# Substitutions in a minibinder against a DUF4377 domain-containing protein

The target is a DUF4377 domain-containing protein from a Sphingobacteriales bacterium.

Target sequence: MRKYLLGAALLSVLAISCSKTKSMESATVIDTGDVAQGGCGYVLRLTDGGKDLRPTYLPSAFQHNGYKVKIKYSTAGEQFVCQTYPTNSVFELIELADIRRDFE

Starting binder sequence: DDVEEIRKVINEIIRLFRELQRLAREAGDQEALAEIAELAEQFIELKREARQTKNPKQLRFLLRVLQQMKAELEELMERFRRKRRRADQ

This is the structural model for those sequences.
Amino acid sequence: MRKYLLGAALLSVLAISCSKTKSMESATVIDTGDVAQGGCGYVLRLTDGGKDLRPTYLPSAFQHNGYKVKIKYSTAGEQFVCQTYPTNSVFELIELADIRRDFE
Amino acid sequence: DDVEEIRKVINEIIRLFRELQRLAREAGDQEALAEIAELAEQFIELKREARQTKNPKQLRFLLRVLQQMKAELEELMERFRRKRRRADQ
């Protein structure tokens, strides 16, 4: 009985991990305003956890506030620091590998 | 040659939109027509950026985005083909 419970738990963890990393992550495109006007540009807010990611390149076709998207990305652990009031905003800098609209 | 591949996928997407619009109208499927219209708006913007972008890395990424749009359109097309097969039984 204990062996089967451990096996089921391991399979559940592996399935969740594989599905999340192989499936694109859900995000919302957020227009924080132009950097020249005191904004931080476009960021991608992850649906799960709410973390804001700053892409090095976002095609203009996706530069629409409120767009729901699915993304794949990589990070080198670098940050984008934006001079905002009252304190600076810090975003994880990412490179998009894939992006598509999510019409759900 | 990413430029050539972008041109090919754009032409394939145009053909897919043409056929999908015909099938959705024929079926009277207003939800599908709305989805097709949203994808078409996105496609117009993607096509414009692909024509303006000179950075090779950005062009490769745009090609991947266009290939994903093609796959979405092919999935919609297969949905209509399944509907037709069921209706013909």
């Amino acid at each position: 009985m204990r062996k089967y419970l451990l096996g089921a738990a391991l399979l559940s963890v592996l399935a969740i991990s594989c599905s999340k990393t192989k499936s694109m992550e859900s995000a919302t495109v957020i227009d924080t305003g132009d950097v020249a006007q005191g904004g931080c540009g476009y960021v991608l807010r992850l649906t799960d956890g709410g973390k804001d990611l700053r892409p090095t390149y976002l095609p203009s076709a996706f530069q629409h506030n409120g767009y729901k998207v699915k993304i794949k990305y990589s990070t080198a652990g670098e940050q984008f620091v934006c001079q905002t009031y009252p304190t600076n905003s810090v975003f994880e800098l990412i490179e998009l590998a894939d992006i598509r609209r999510d019409f759900e | 040659d990413d430029v050539e591949e972008i041109r090919k996928v754009i032409n394939e997407i145009i053909r897919l939109f043409r056929e999908l619009q015909r099938l959705a109208r024929e079926a009277g499927d207003q939800e599908a027509l709305a989805e097709i219209a949203e994808l078409a708006e996105q496609f117009i913007e993607l096509k414009r950026e692909a024509r303006q972008t000179k950075n090779p890395k950005q062009l490769r990424f745009l090609l991947r985005v266009l290939q994903q749009m093609k796959a979405e359109l092919e999935e919609l097309m297969e949905r209509f083909r399944r509907k037709r097969r069921r209706a013909d039984q």

All structures and binding effects described here are computed, and only experiments could confirm them.

## Step 1: p.Gln42Thr and p.Glu49Val

In the binder's second helix, Gln42 hydrogen-bonds to the backbone of target Ala61 and lies against Phe62 and Arg101. Binder Glu49 hydrogen-bonds to target Tyr57 and Ser60 and touches Pro59. With both replaced, the modelled interaction gets much weaker, and no reliable placement emerges. Valine cannot make glutamate's hydrogen bonds, a plausible cause, although the shorter threonine may contribute.

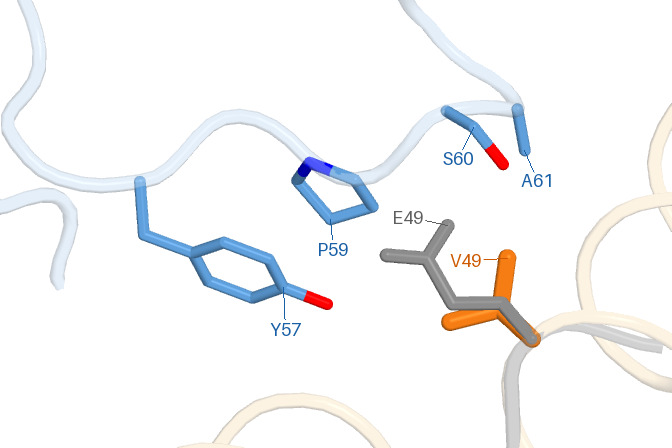
Substitution p.Glu49Val is overlaid on the parent's pose near target Tyr57, Pro59 and Ser60, with the old side chain gray, the new one orange and target residues blue. Throughout, dashed lines are the polar contacts of just the one model drawn; the discussion ignores those that don't recur across predictions.

## Step 2: p.Glu49Leu and p.Gln58Trp

Leucine replaces the same glutamate, while tryptophan replaces Gln58, a third-helix residue resting on target Tyr57. The variant is far inferior by the score, and its position on the target is uncertain. Lost hydrogen bonds are again suspect, but the bulky indole could also crowd the site.

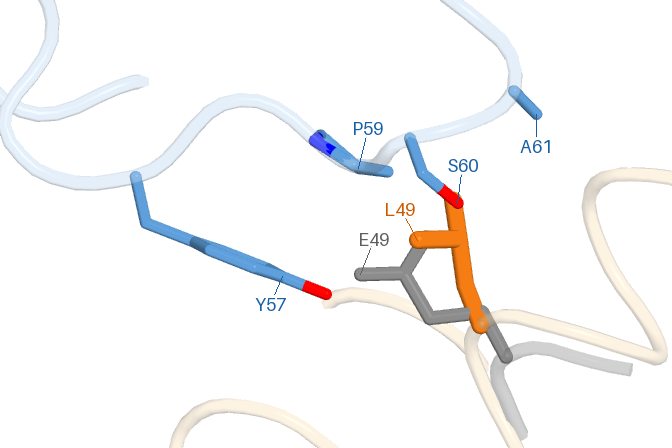
Substitution p.Glu49Leu is superimposed on the parent's pose beside target Tyr57, Pro59 and Ser60.

## Step 3: p.Gln68Ser and p.Ala71Glu

In the binder's third helix, Gln68 only grazes target Arg100, and Ala71 has no lasting contact. The modelled interaction becomes much stronger, and this variant becomes the parent. Ser68 hydrogen-bonds to target Asp98 and Arg100, while Glu71 and the unchanged binder Glu75 form salt bridges with Arg100. A small hydroxyl and added negative charge seem to suit this arginine-bearing strand, though their contributions cannot be separated.

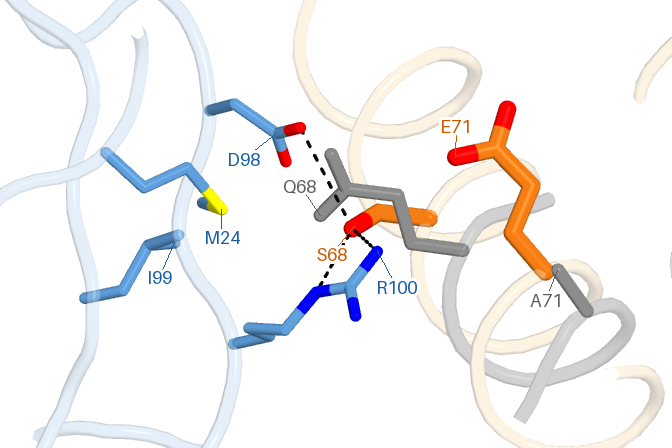
Substitutions p.Gln68Ser and p.Ala71Glu are shown with target Asp98, Ile99 and Arg100.

## Step 4: p.Leu62Ala and p.Val65Ala

Binder Leu62 covers target Pro59, and binder Val65 sits against target Phe62 and Ile99. Trimming both to alanine greatly weakens the modelled interaction, leaving no dependable pose. The methyl groups are probably too small to fill this hydrophobic patch.

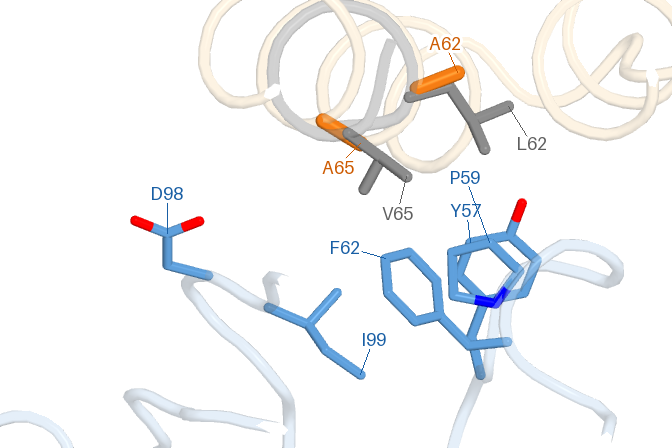
Substitutions p.Leu62Ala and p.Val65Ala appear near target Pro59, Phe62 and Ile99.

## Step 5: p.Arg64Asn and p.Glu75Asp

Binder Arg64 lies along target Asp98, and binder Glu75 pairs with target Arg100. The shortened variant is inferior by the score. Asn64 merely brushes target Ala97 and Asp98, while Asp75 loses the salt bridge and only grazes target Lys20. Insufficient reach at either position could explain the decline.

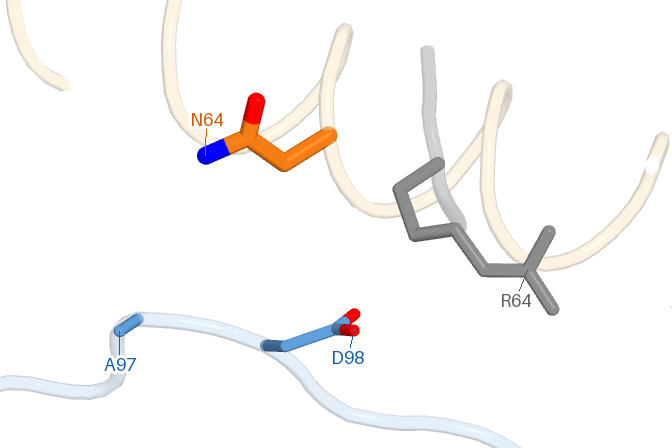
Substitution p.Arg64Asn is shown beside target Ala97 and Asp98.

## Step 6: p.Glu45Gly and p.Leu46Phe

Binder Glu45 and Leu46 both touch target Ala61, and Glu45 also hydrogen-bonds to target His64. The modelled interaction gets far weaker. Gly45 makes almost no contact; Phe46 reaches target Ala61 and Phe62, but binder Val65 loses its packing against Phe62 and Ile99. The ring may disturb that neighbouring fit, and glycine may destabilize the helix.

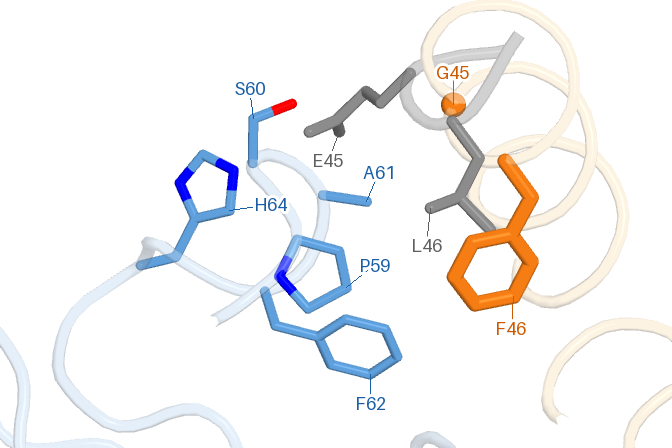
Substitutions p.Glu45Gly and p.Leu46Phe are drawn with target Ala61, Phe62 and His64.

## Step 7: p.Glu49Ala and p.Phe61Met

Binder Glu49 bonds to target Tyr57 and Ser60, while binder Phe61 spans target Tyr57, Pro59 and Leu96 through Asp98. By the score, the variant is markedly inferior. Ala49 scarcely reaches its former partners, and Met61 retains only Tyr57, Pro59 and Leu96. The missing carboxylate is a likely cause, though reduced packing cannot be excluded.

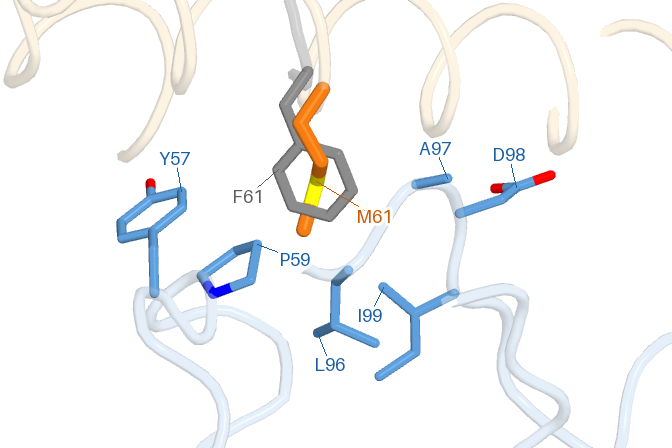
Substitution p.Phe61Met is shown among target Tyr57, Pro59 and Leu96 through Ile99.

## Step 8: p.Val65Phe and p.Glu72Arg

Binder Val65 fits against target Phe62 and Ile99, and binder Glu72 against target Arg100. A much weaker modelled interaction follows, without a trustworthy pose. Phenylalanine may overfill the valine's space, and the new arginine may repel Arg100.

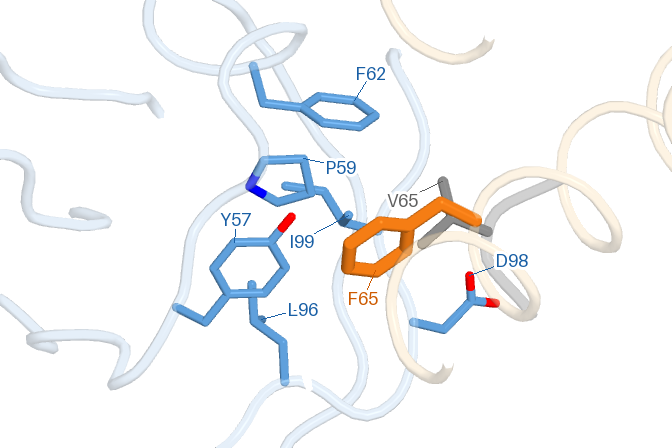
Substitution p.Val65Phe appears beside target Phe62 and Ile99.

## Step 9: p.Glu35Met and p.Arg64Met

Binder Glu35 touches target Phe103, and binder Arg64 touches target Asp98. The modelled interaction is essentially unchanged, so the parent stays. Each methionine preserves the earlier packing, suggesting that a long side chain can serve at these positions without a charge.

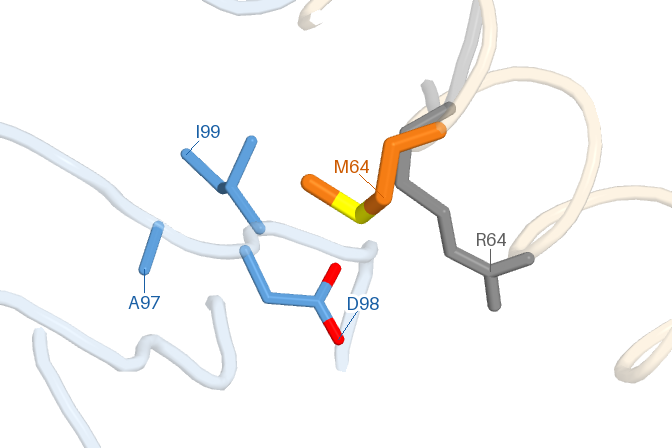
Substitution p.Arg64Met is drawn with target Ala97, Asp98 and Ile99.

## Step 10: p.Gln42Ile and p.Glu45Asp

In the parent, Gln42 rests on target Phe62 and Arg101, while Glu45 contacts target Ala61 and His64. This variant is superior by the score and becomes the new parent. Ile42 keeps both partners; Asp45 keeps Ala61 but gives up the His64 hydrogen bond. Binder Glu38 now packs against and hydrogen-bonds to target Tyr67. Isoleucine may suit the aromatic Phe62 better than an amide does, but neither substitution is tested alone.

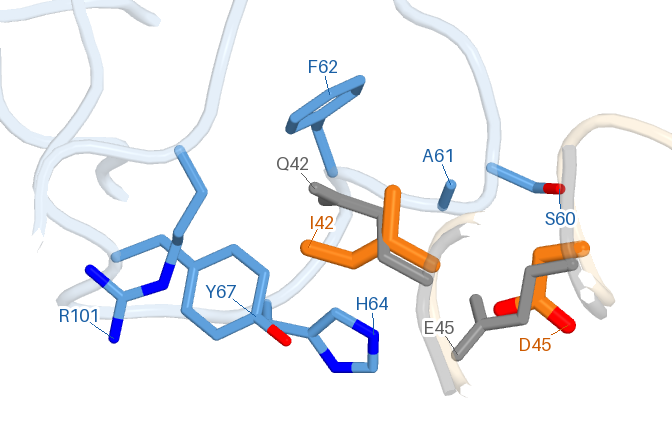
Substitutions p.Gln42Ile and p.Glu45Asp are shown with target Ala61, Phe62, His64, Tyr67 and Arg101.

## Step 11: p.Glu38Lys and p.Glu49Tyr

Binder Glu38 contacts target Tyr67 and Phe103 and forms a salt bridge with Arg101; binder Glu49 still bonds to target Tyr57 and Ser60. The modelled interaction weakens sharply. Lys38 retains only Phe103, and Tyr49 engages Tyr57 but loses Ser60 and Pro59. Charge reversal beside Arg101 and the loss of the Ser60 bonds are both plausible causes.

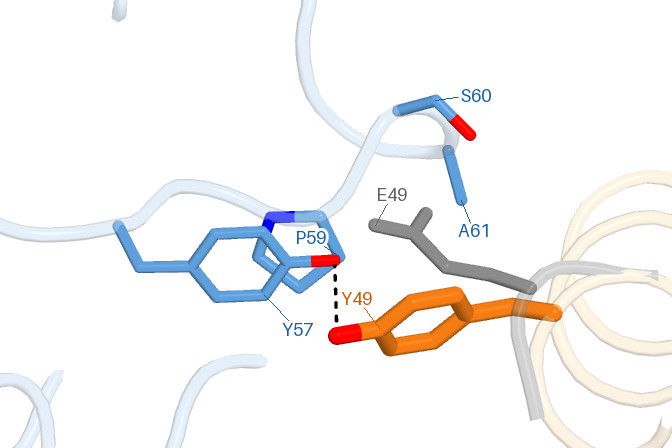
Substitution p.Glu49Tyr appears near target Tyr57, Pro59 and Ser60.

## Step 12: p.Glu49Tyr and p.Arg64Ala

The same tyrosine substitution now accompanies removal of binder Arg64, which in this parent forms a salt bridge with target Asp98. The result is far inferior by the score. Tyr49 again engages only target Tyr57, Ala64 hardly touches the target, and binder Leu46, Gln58 and Leu62 lose their packing. Every replacement of Glu49 has accompanied a large decline, which implicates that residue, although each comes with a second substitution.

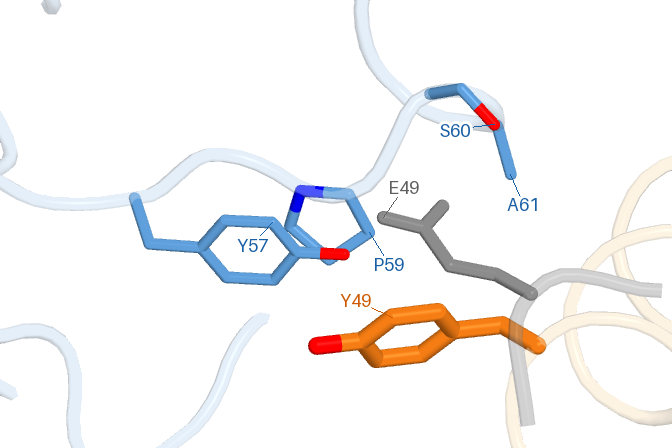
Substitution p.Glu49Tyr is drawn with target Tyr57, Pro59, Ser60 and Ala61.

## Step 13: p.Gln21Arg and p.Lys57Ala

Gln21, in the binder's first helix, has no steady target contact, whereas binder Lys57 pairs with target Glu95. The variant is comparable by the score and is not carried forward. Neither new residue holds a contact, so the Glu95 salt bridge appears dispensable.

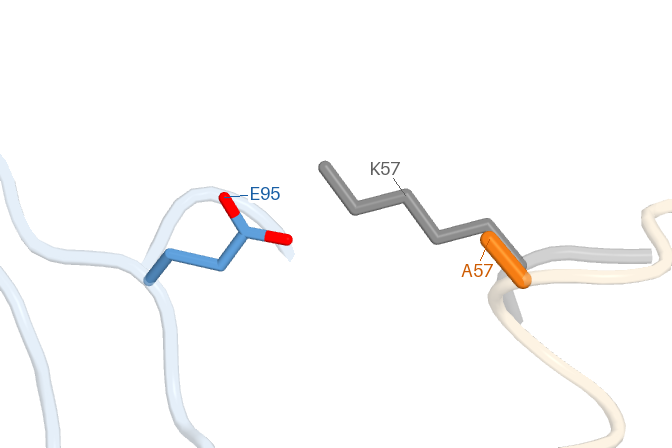
Substitution p.Lys57Ala is shown beside target Glu95.

## Step 14: p.Leu46Ala and p.Phe61Met

Binder Leu46 touches target Ala61, and binder Phe61 lies across target Tyr57, Pro59 and the strand from Leu96 to Asp98. The modelled interaction holds about level, and the parent is retained. Ala46 makes little contact, but Met61 covers most of the ring's footprint, exchanging Pro59 for Ile99. Methionine's acceptability here points to p.Glu49Ala as the main liability in step 7, although the parents differ.

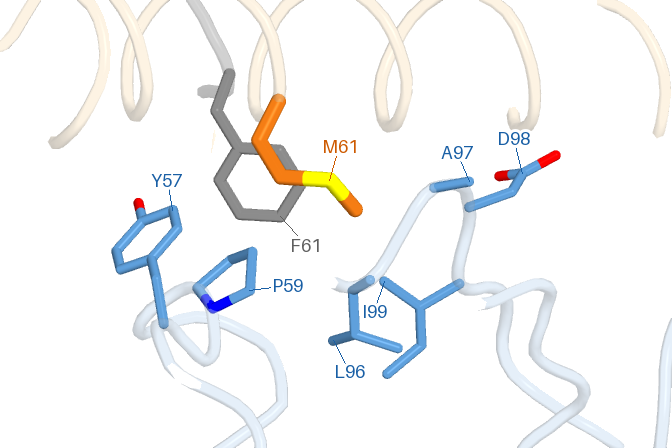
Substitution p.Phe61Met appears with target Tyr57, Pro59 and Leu96 through Ile99.

## Step 15: p.Lys8Gln and p.Gln58Lys

Binder Lys8 makes no persistent target contact, and binder Gln58 leans on target Tyr57. By the score little changes, and the parent remains. Gln8 is likewise unengaged, while Lys58 keeps the Tyr57 contact, probably because its methylene chain packs much as glutamine's does.

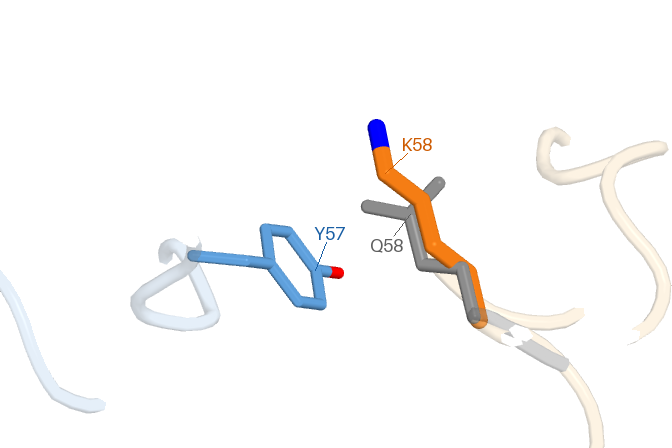
Substitution p.Gln58Lys is shown next to target Tyr57.

## Step 16: p.Lys57Tyr and p.Ser68Lys

Binder Lys57 pairs with target Glu95, and binder Ser68 hydrogen-bonds to target Asp98 and Arg100. The modelled interaction gets much weaker. The binder's new Tyr57 finds no stable partner, and Lys68 touches Asp98 without serine's hydrogen bonds. Since alanine is tolerated at position 57, the likelier cause is the long, positive lysine beside Arg100.

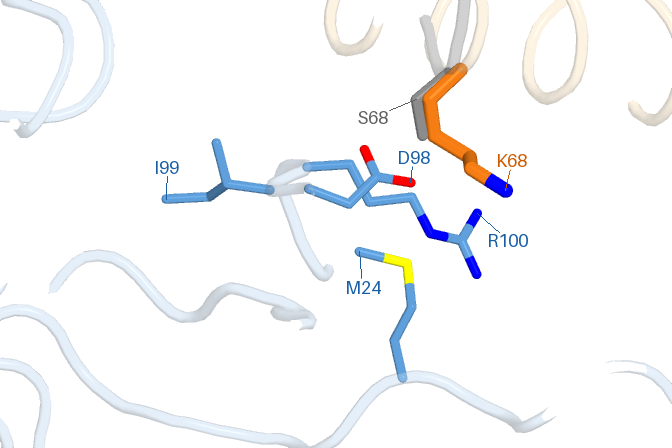
Substitution p.Ser68Lys is drawn with target Asp98, Ile99 and Arg100.

## The final design

The best design is the parent from step 10, carrying p.Gln42Ile, p.Glu45Asp, p.Gln68Ser and p.Ala71Glu. Its modelled interaction is far stronger than the starting binder's, and its interface is predicted with confidence.

Final binder sequence: DDVEEIRKVINEIIRLFRELQRLAREAGDQEALAEIAELAEIFIDLKREARQTKNPKQLRFLLRVLQSMKEELEELMERFRRKRRRADQ

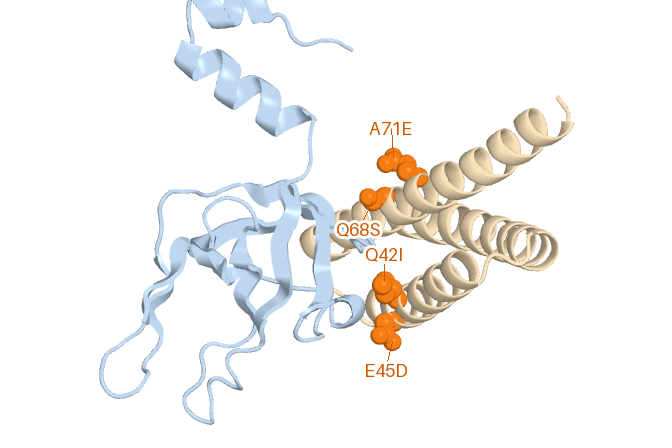
The final complex shows the target in pale blue and the binder in pale orange, with side chains that differ from the start as orange spheres.

## What the predictions favor

The predictions favor a binder whose second and third helices combine hydrophobic packing with well-placed polar groups, although paired substitutions leave individual contributions uncertain. Binder Glu49 supplies hydrogen bonds to target Tyr57 and Ser60. Target Arg100 is best met by a small hydroxyl at binder position 68 and glutamates at 71, 72 and 75, and target Arg101 by glutamate at 38.

Binder Ile42, Leu62 and Val65 provide medium-sized aliphatic side chains for the surface around target Pro59, Phe62 and Ile99. Binder position 61 accepts phenylalanine or methionine, and position 64 seems to prefer length, as in arginine or methionine. Positions 8, 21, 35, 57 and 58 tolerate some change.

The predictions argue against replacing Glu49, introducing positive charges at binder positions 38, 68 or 72, trimming Leu62 and Val65 together, or enlarging Val65. Glycine at 45 combined with phenylalanine at 46 is also disfavored.